Substitutions in a minibinder against tramtrack

Target, protein tramtrack, beta isoform X1, from Tetranychidae (possibly a single domain): MSSAQAFCLRRNNHSSDMSEHFERMFKEESLVDVTLSCKDGSIRAHKMVLSACSSYFKNIFSKFINPYQYPVVIMKDVPFADLRAIVEFIYRGEVFVPQEQLASVLKSAESLKVKGLSDVNVNKSQLIPRQQQHISGEHSAGQLGANVPLQHISSGVHGQAEFAATQPHNFLLTKQG

Starting minibinder, 63 residues: MSEEERRRFRALARLISASSPGRPAVIFINSSRLSREERRFWRRFRRYMRRRGFRITLYFLDD

In silico complex, binder last:
């Protein structure tokens, strides 16, 4: 028998393309199949993606027997801001977190057993100050940190976004791998 | 039933209806410190939804 009967068909950048597709489906809420609810908000997501990145969610959803029931997970002890950051990390592999929220996010990630964040000691290489994030060309480097009006209160989301962009103490949490 | 509890029930019913329009739901409640009063709240909510024609299965994850 000839040994030349098999061919390798290969897709370049397959892993990064798949991640991008899942993130798009999350943002568009396409094919979402679970609702995560905290006191102050809710997120719709994908059981498969959550389960791949969290043994907590994998355990919950693998016990789900009836395919016609829709799961809603009520999380009393996880602040919504933490859930948002954790879900973003799950889909993107990275998330920016204000310094004052960092301890809370890490505690919440531990309780949800999130891979890459649930270790007792987070590696220092996973914490990157926001001002050192200059090389990421895909994320638009046009963010301006100046010219935020001094009268910022809880008025406009745009004002808060500009104020947050001028805060050098935000940290990037990233998967190690 | 208090007005506060009725408001909470309506908010939860809207959440479930938006998530799973007209379909039965299973609710997983994650709290290691769930009191007897909180368990009663969820059982009353299940009854409230059942009277409205919606079947809900409850799982308390601290057991």
């Amino acid at each position: 028998m000839s040994s030349a009967q098999a061919f390798c068909l290969r897709r370049n950048n397959h892993s990064s393309d798949m991640s991008e597709h899942f993130e798009r489906m999350f943002k568009e809420e396409s094919l979402v199949d679970v609702t995560l609810s905290c006191k102050d908000g809710s997120i719709r997501a994908h059981k498969m993606v959550l389960s791949a990145c969290s043994s907590y969610f994998k355990n919950i959803f693998s016990k789900f027997i009836n395919p016609y029931q829709y799961p809603v997970v009520i999380m009393k002890d996880v602040p919504f801001a933490d859930l948002r950051a954790i879900v973003e990390f799950i889909y993107r592999g990275e998330v920016f977190v204000p310094q004052e929220q960092l301890a809370s996010v890490l505690k919440s990630a531990e309780s949800l057993k999130v891979k890459g964040l649930s270790d007792v000691n987070v590696n220092k290489s996973q914490l990157i100050p926001r001002q050192q994030q200059h090389i990421s060309g895909e994320h638009s480097a046009g963010q301006l940190g100046a010219n935020v009006p001094l009268q910022h209160i809880s008025s406009g989301v745009h004002g808060q976004a500009e104020f947050a962009a001028t805060q050098p103490h935000n940290f990037l949490l990233t998967k190690q791998g | 039933m208090s007005e506060e509890e009725r408001r909470r029930f309506r908010a939860l019913a809207r959440l479930i209806s938006a998530s799973s329009p007209g379909r039965p739901a299973v609710i997983f409640i994650n709290s290691s410190r769930l009191s007897r009063e909180e368990r009663r709240f969820w059982r009353r909510f299940r009854r409230y939804m059942r009277r409205r024609g919606f079947r809900i299965t409850l799982y308390f994850l601290d057991d």

The site centred on a target strand running from Tyr70 to Met75. The binder's first strand lay alongside it, with Pro24, Val26, Phe28 and Asn30 making backbone hydrogen bonds to target Tyr70, Val72, Ile74 and Lys76. On one face, binder Phe28 met target Ile60, Phe64, Pro71 and Val73; on the other, binder Ile27, Ile29 and Trp42 gathered around target Ile74. The binder's first helix reached target Thr35 and Arg44.

All structures and effects on binding described here were computed, and however reasonable they look, none was measured. Each candidate carried substitutions in the working design, the best binder up to that point.

1. Leucine in place of Arg23, serine in place of Ala25 and lysine in place of Leu61 left predicted affinity about the same. Positions 23 and 25 only grazed the target's Tyr68 to Tyr70 stretch, before and after. On the binder's second strand, lysine gave up leucine's contact with target Ile60, while Tyr59 took over from Val26 against target Phe64. Gains and losses may have balanced, and the starting sequence remained the working design.

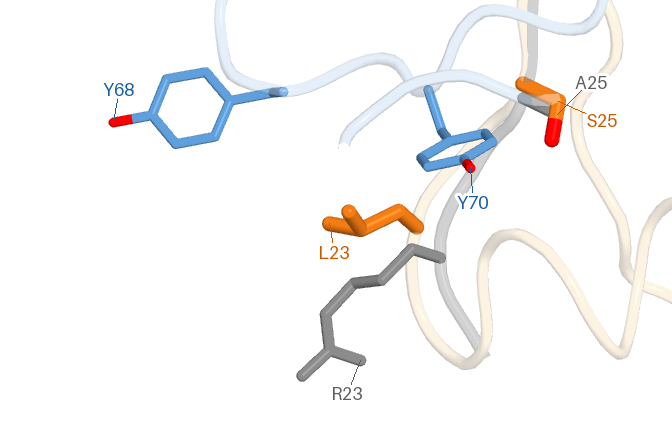
Leucine in place of Arg23 and serine in place of Ala25 near target Tyr68 and Tyr70, with old side chains gray, new ones orange and target residues blue. Throughout, dashed lines are the polar contacts of just the one model drawn; the text counts only contacts that most of the models share.

2. With leucine in place of both Pro24 and Thr57, computed binding went down sharply. The proline had rested against target Gln69, and the threonine, on the second strand, had hydrogen-bonded to it. A leucine side chain cannot make that bond, but the candidate could not be placed reliably on the target, and neither substitution could be blamed individually.

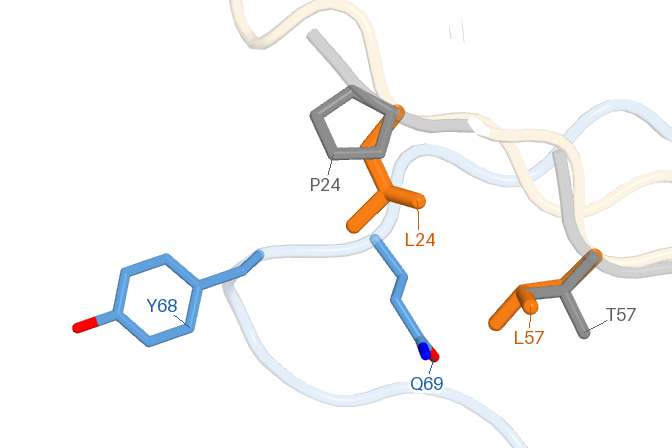
Leucine in place of Pro24 and Thr57, with target Tyr68 and Gln69.

3. Glutamine in place of Ile27 caused a large decrease in predicted affinity. The isoleucine, midway along the first strand, had lain against target Ile74. No dependable model of the new complex emerged, but a polar amide was probably a poor fit for this hydrophobic face.

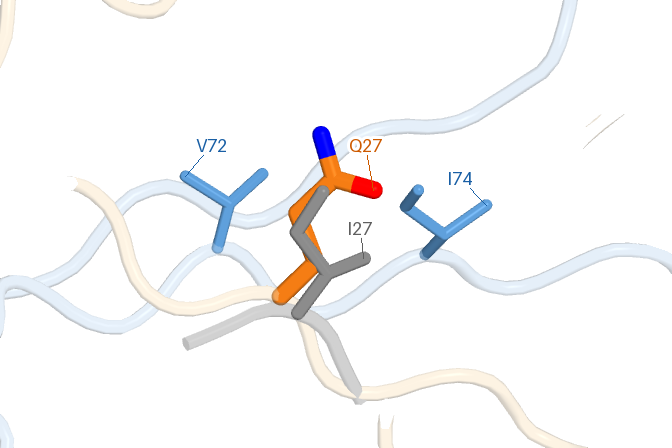
Glutamine in place of Ile27, beside target Val72 and Ile74.

4. Valine in place of Ile29 made little difference to computed binding. Though a carbon smaller, valine still reached target Ile74 and kept the branched, nonpolar shape that suits a strand. The working design retained isoleucine.

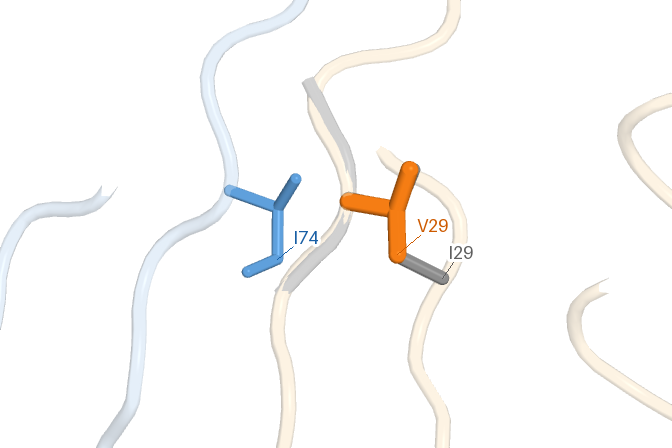
Valine in place of Ile29, next to target Ile74.

5. Predicted affinity decreased with glutamate in place of Pro24 and valine in place of Leu61. Glutamate kept the backbone bond to target Tyr70 and added a hydrogen bond to target Gln69, while valine still touched target Ile60. These contacts did not explain the decrease.

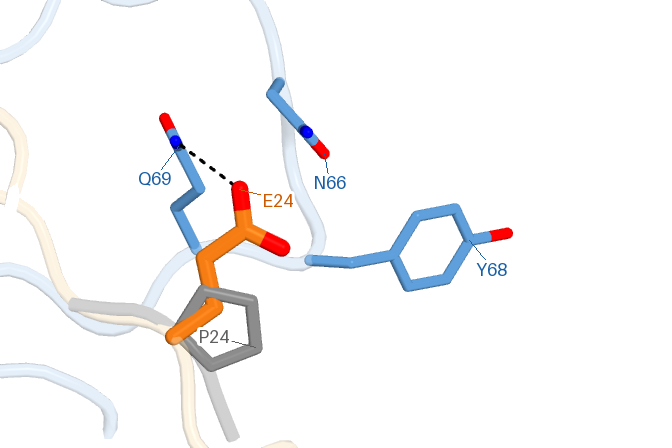
Glutamate in place of Pro24, near target Asn66, Tyr68 and Gln69.

6. Phenylalanine in place of Trp42, on the second helix, left computed binding essentially level. The smaller ring still covered target Ile74, although binder Ile29 lost touch with that residue. Either aromatic side chain seemed adequate, and tryptophan stayed.

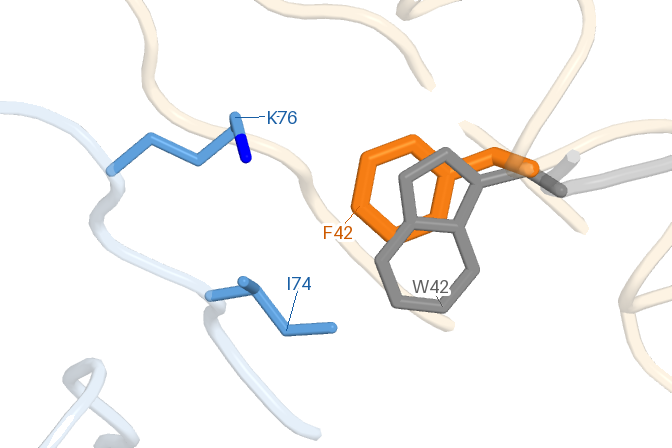
Phenylalanine in place of Trp42, with target Ile74 and Lys76.

7. Asparagine in place of Leu15 sent computed binding down steeply. This first-helix leucine had only brushed target Thr35, Ser37, Ser42 and Val72, and asparagine stayed near just the serines. Such faint contacts hardly accounted for the loss; the leucine may instead have helped seat the helix against the binder's own strands.

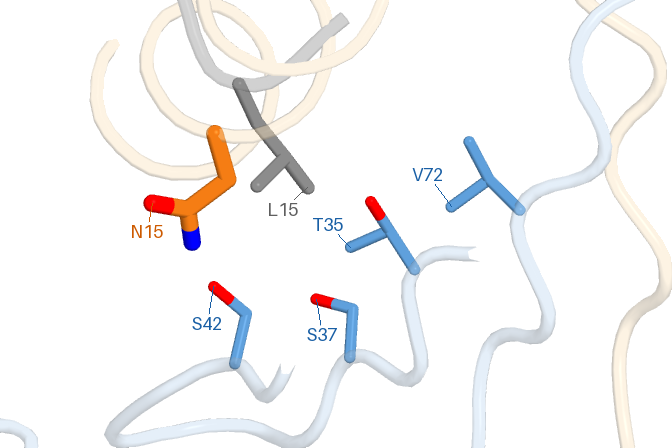
Asparagine in place of Leu15, near target Thr35, Ser37, Ser42 and Val72.

8. This candidate had aspartate in place of Ser19, glycine in place of Ala25 and methionine in place of Phe28, and its predicted affinity decreased. Aspartate gained a salt bridge to target Arg44, and methionine kept the ring's hydrophobic partners while adding target Ile65. However, binder Pro24 and Val26 lost their backbone bonds to target Tyr70. A flexible glycine between them might have loosened the strand, though its effect was not isolated.

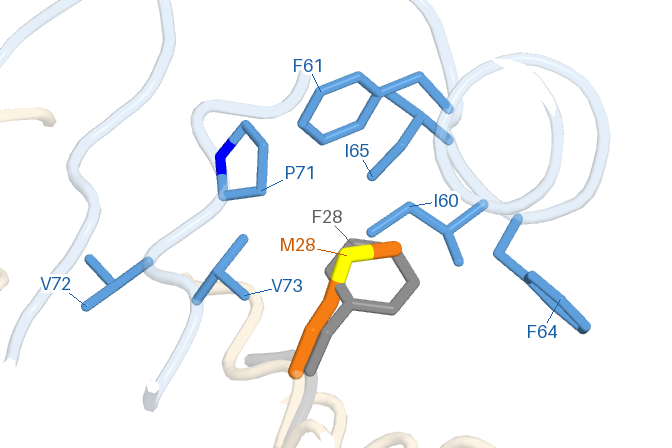
Methionine in place of Phe28, among target Ile60, Phe64, Ile65, Pro71 and Val73.

9. With histidine in place of Val26, predicted affinity decreased greatly. Valine had fitted among target Phe64, Gln69 and Pro71 while its backbone paired with the target strand. The new arrangement was too uncertain to read, but a larger, more polar ring may have been hard to accommodate without disturbing that pairing.

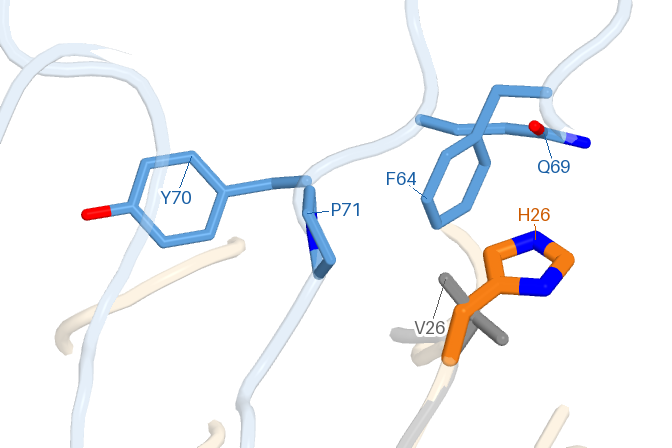
Histidine in place of Val26, with target Phe64, Gln69, Tyr70 and Pro71.

10. With valine in place of Asn30, predicted affinity increased. The side-chain hydrogen bond to target Tyr56 disappeared, but packing against target Tyr56 and Met75 persisted, as did the backbone bonds to target Ile74 and Lys76. A nonpolar residue that favors strands probably suited these neighbors better than the amide. This candidate became the working design.

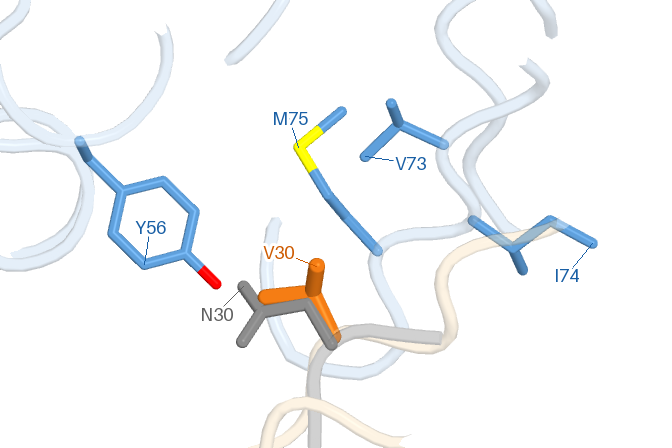
Valine in place of Asn30, beside target Tyr56, Val73, Ile74 and Met75.

11. Computed binding went up with asparagine in place of Pro24 and arginine in place of Tyr59. Asparagine kept the pairing with target Tyr70 and added hydrogen bonds to target Gln69 and the backbone of target Tyr68. Arginine lay against target Phe64, whereas the tyrosine had made no lasting contact. Binder Ile16 also reached target Val72, although binder Arg23 lost its bonds to the target backbone. Either substitution could have been responsible, and both were carried forward.

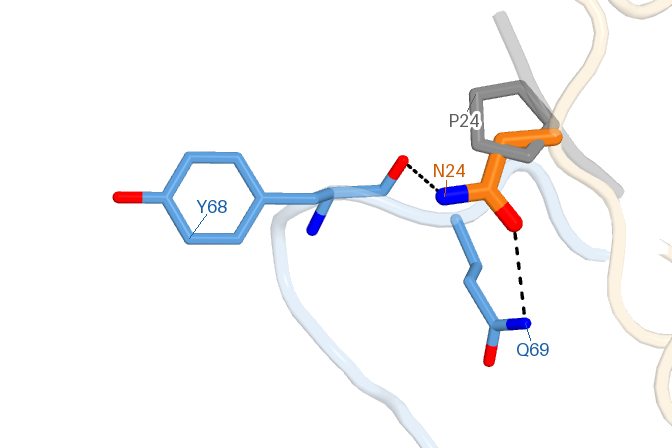
Asparagine in place of Pro24 near target Tyr68 and Gln69, with the earlier binder overlaid on the new pose.

12. Isoleucine in place of Val26 produced no appreciable change in predicted affinity. It met target Gln69 and Pro71 as valine had and preserved the strand pairing, while binder Phe28 slipped away from target Pro71. There appeared to be room for a slightly larger aliphatic group, but the working design kept valine.

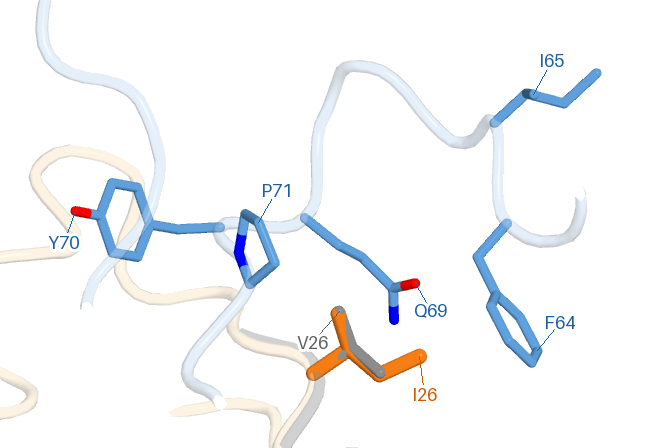
Isoleucine in place of Val26, among target Phe64, Ile65, Gln69 and Pro71.

13. Phenylalanine in place of Ser19 and threonine in place of Val30 drove computed binding far down. The ring lay against target Arg44 and Tyr70 but could not replace serine's hydrogen bond to target Thr35. Threonine gained a bond to the backbone of target Ile74 and lost contact with target Met75. Binder Ile16 also left target Val72, so the bulky ring may have shifted the first helix, though the substitutions were not tested separately.

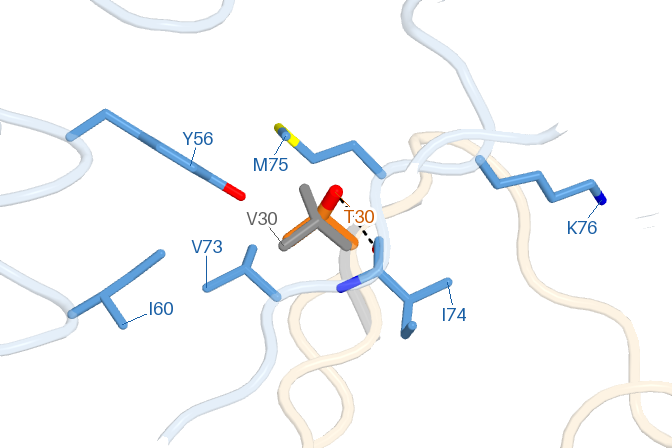
Threonine in place of Val30, with target Tyr56, Ile74 and Met75.

14. Valine in place of Ala25, isoleucine in place of Val26 and alanine in place of Ser31 together increased predicted affinity. Their own contacts changed little: Val25 skimmed target Tyr70 and Val72, Ile26 kept valine's partners, and Ala31 still met target Lys76. Elsewhere, binder Ser19, Pro21 and Arg33 gained contacts with target Thr35, Tyr70 and Lys76, respectively, while binder Asn24 lost its bond to target Gln69. Since Ile26 alone had been neutral, the gain probably needed at least one of the others, perhaps through valine's preference for strands. All three entered the working design.

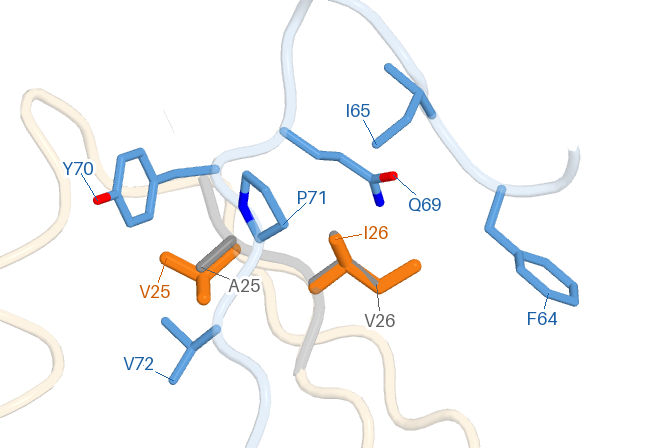
Isoleucine in place of Val26 and valine in place of Ala25, along target Gln69, Tyr70, Pro71 and Val72.

15. Computed binding held about steady with isoleucine in place of Val25 and histidine in place of Arg59. Position 25 remained at the fringe of the interface. Histidine lost arginine's contact with target Phe64, but binder Ile26 now reached that ring, possibly compensating. Neither substitution was kept.

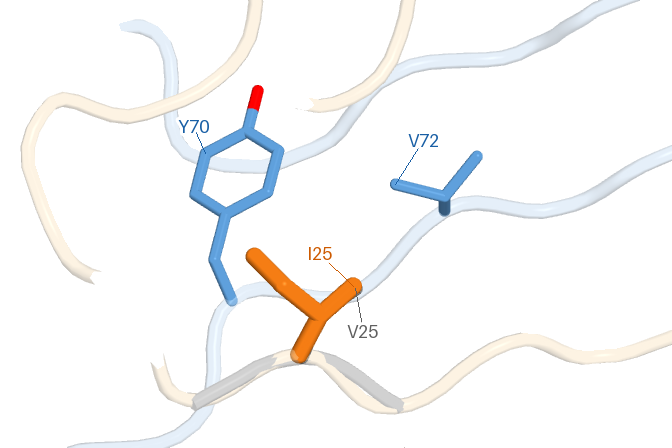
Isoleucine in place of Val25, near target Tyr70 and Val72.

16. Leucine in place of Ile27 and threonine in place of Val30 left predicted affinity roughly unchanged. Leucine leaned on target Val72 instead of Ile74, keeping that face hydrophobic, and threonine again traded contact with target Met75 for a bond to the target backbone. This tolerance suggested that Phe19 had been the larger problem in candidate 13, although the surrounding sequence differed. The working design stayed as it was.

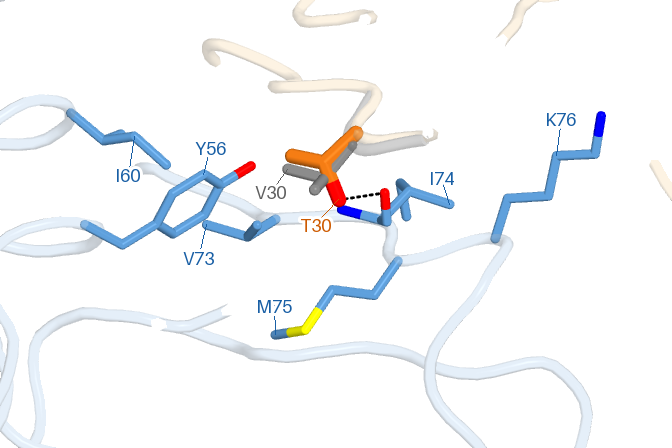
Threonine in place of Val30, beside target Tyr56, Val73, Ile74 and Met75.

17. With asparagine in place of Ser19, proline in place of Ile26 and threonine in place of Val30, computed binding went down sharply. Asparagine hydrogen-bonded to target Arg44 instead of Thr35, and threonine behaved as before. Proline, which has no backbone amide hydrogen to donate, lost the pairing with target Tyr70, and binder Asn24 no longer nestled against target Tyr68 and Gln69. A disrupted strand was a likely cause, though the change at position 19 may have contributed.

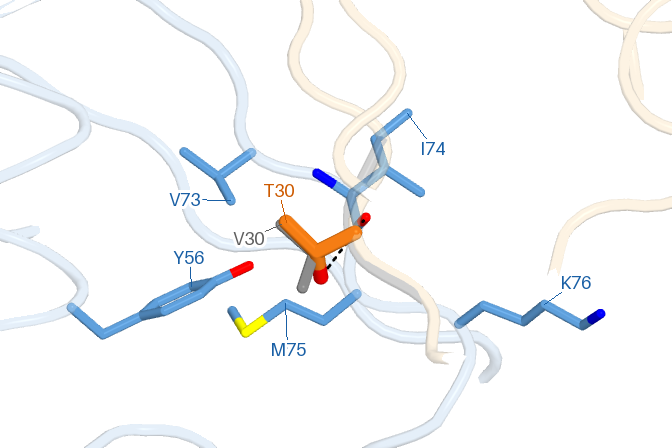
Threonine in place of Val30, near target Tyr56, Ile74, Met75 and Lys76.

The best design overall was candidate 14, with a confidently modelled interface and a large increase in predicted affinity over the start. It carried Asn24, Val25, Ile26, Val30, Ala31 and Arg59.

Final sequence: MSEEERRRFRALARLISASSPGRNVIIFIVASRLSREERRFWRRFRRYMRRRGFRITLRFLDD

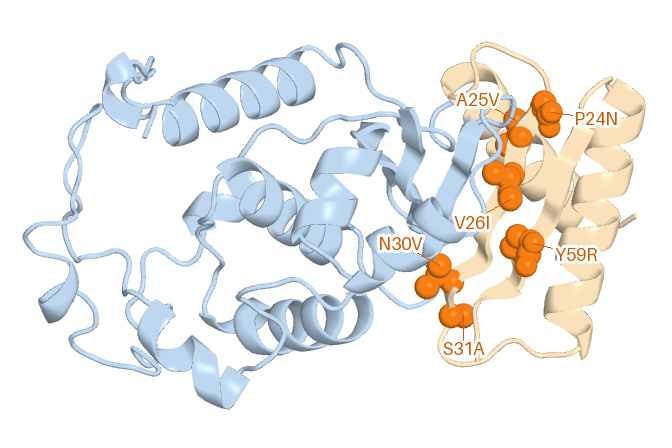
The whole final complex, with the target pale blue, the binder pale orange and side chains that differ from the start as orange spheres.

Against this target, the predictions favored an unbroken strand pairing from binder positions 24, 26, 28 and 30 to target Tyr70, Val72, Ile74 and Lys76, supported by mostly nonpolar side chains. On one face, that meant valine or isoleucine at 26, phenylalanine at 28 against target Ile60, Phe64 and Val73, and valine at 30 against target Tyr56 and Met75, with threonine tolerated there in one combination. On the other face, around target Val72 and Ile74, it meant aliphatic residues at 27 and 29 and an aromatic ring at 42.

At the edges, the favored design kept a small serine at 19, bonded to target Thr35. Asparagine at 24 with arginine at 59, and valine at 25 with isoleucine at 26 and alanine at 31, were supported only as groups. The predictions disfavored polar amides at 15 and 27 and histidine at 26. Less certainly, because other substitutions came with them, they also disfavored glycine at 25, proline at 26, leucine or glutamate at 24, and replacements for Ser19. Added hydrogen bonds or salt bridges did not reliably raise predicted affinity, and computed binding went down in both candidates that visibly lost backbone pairing.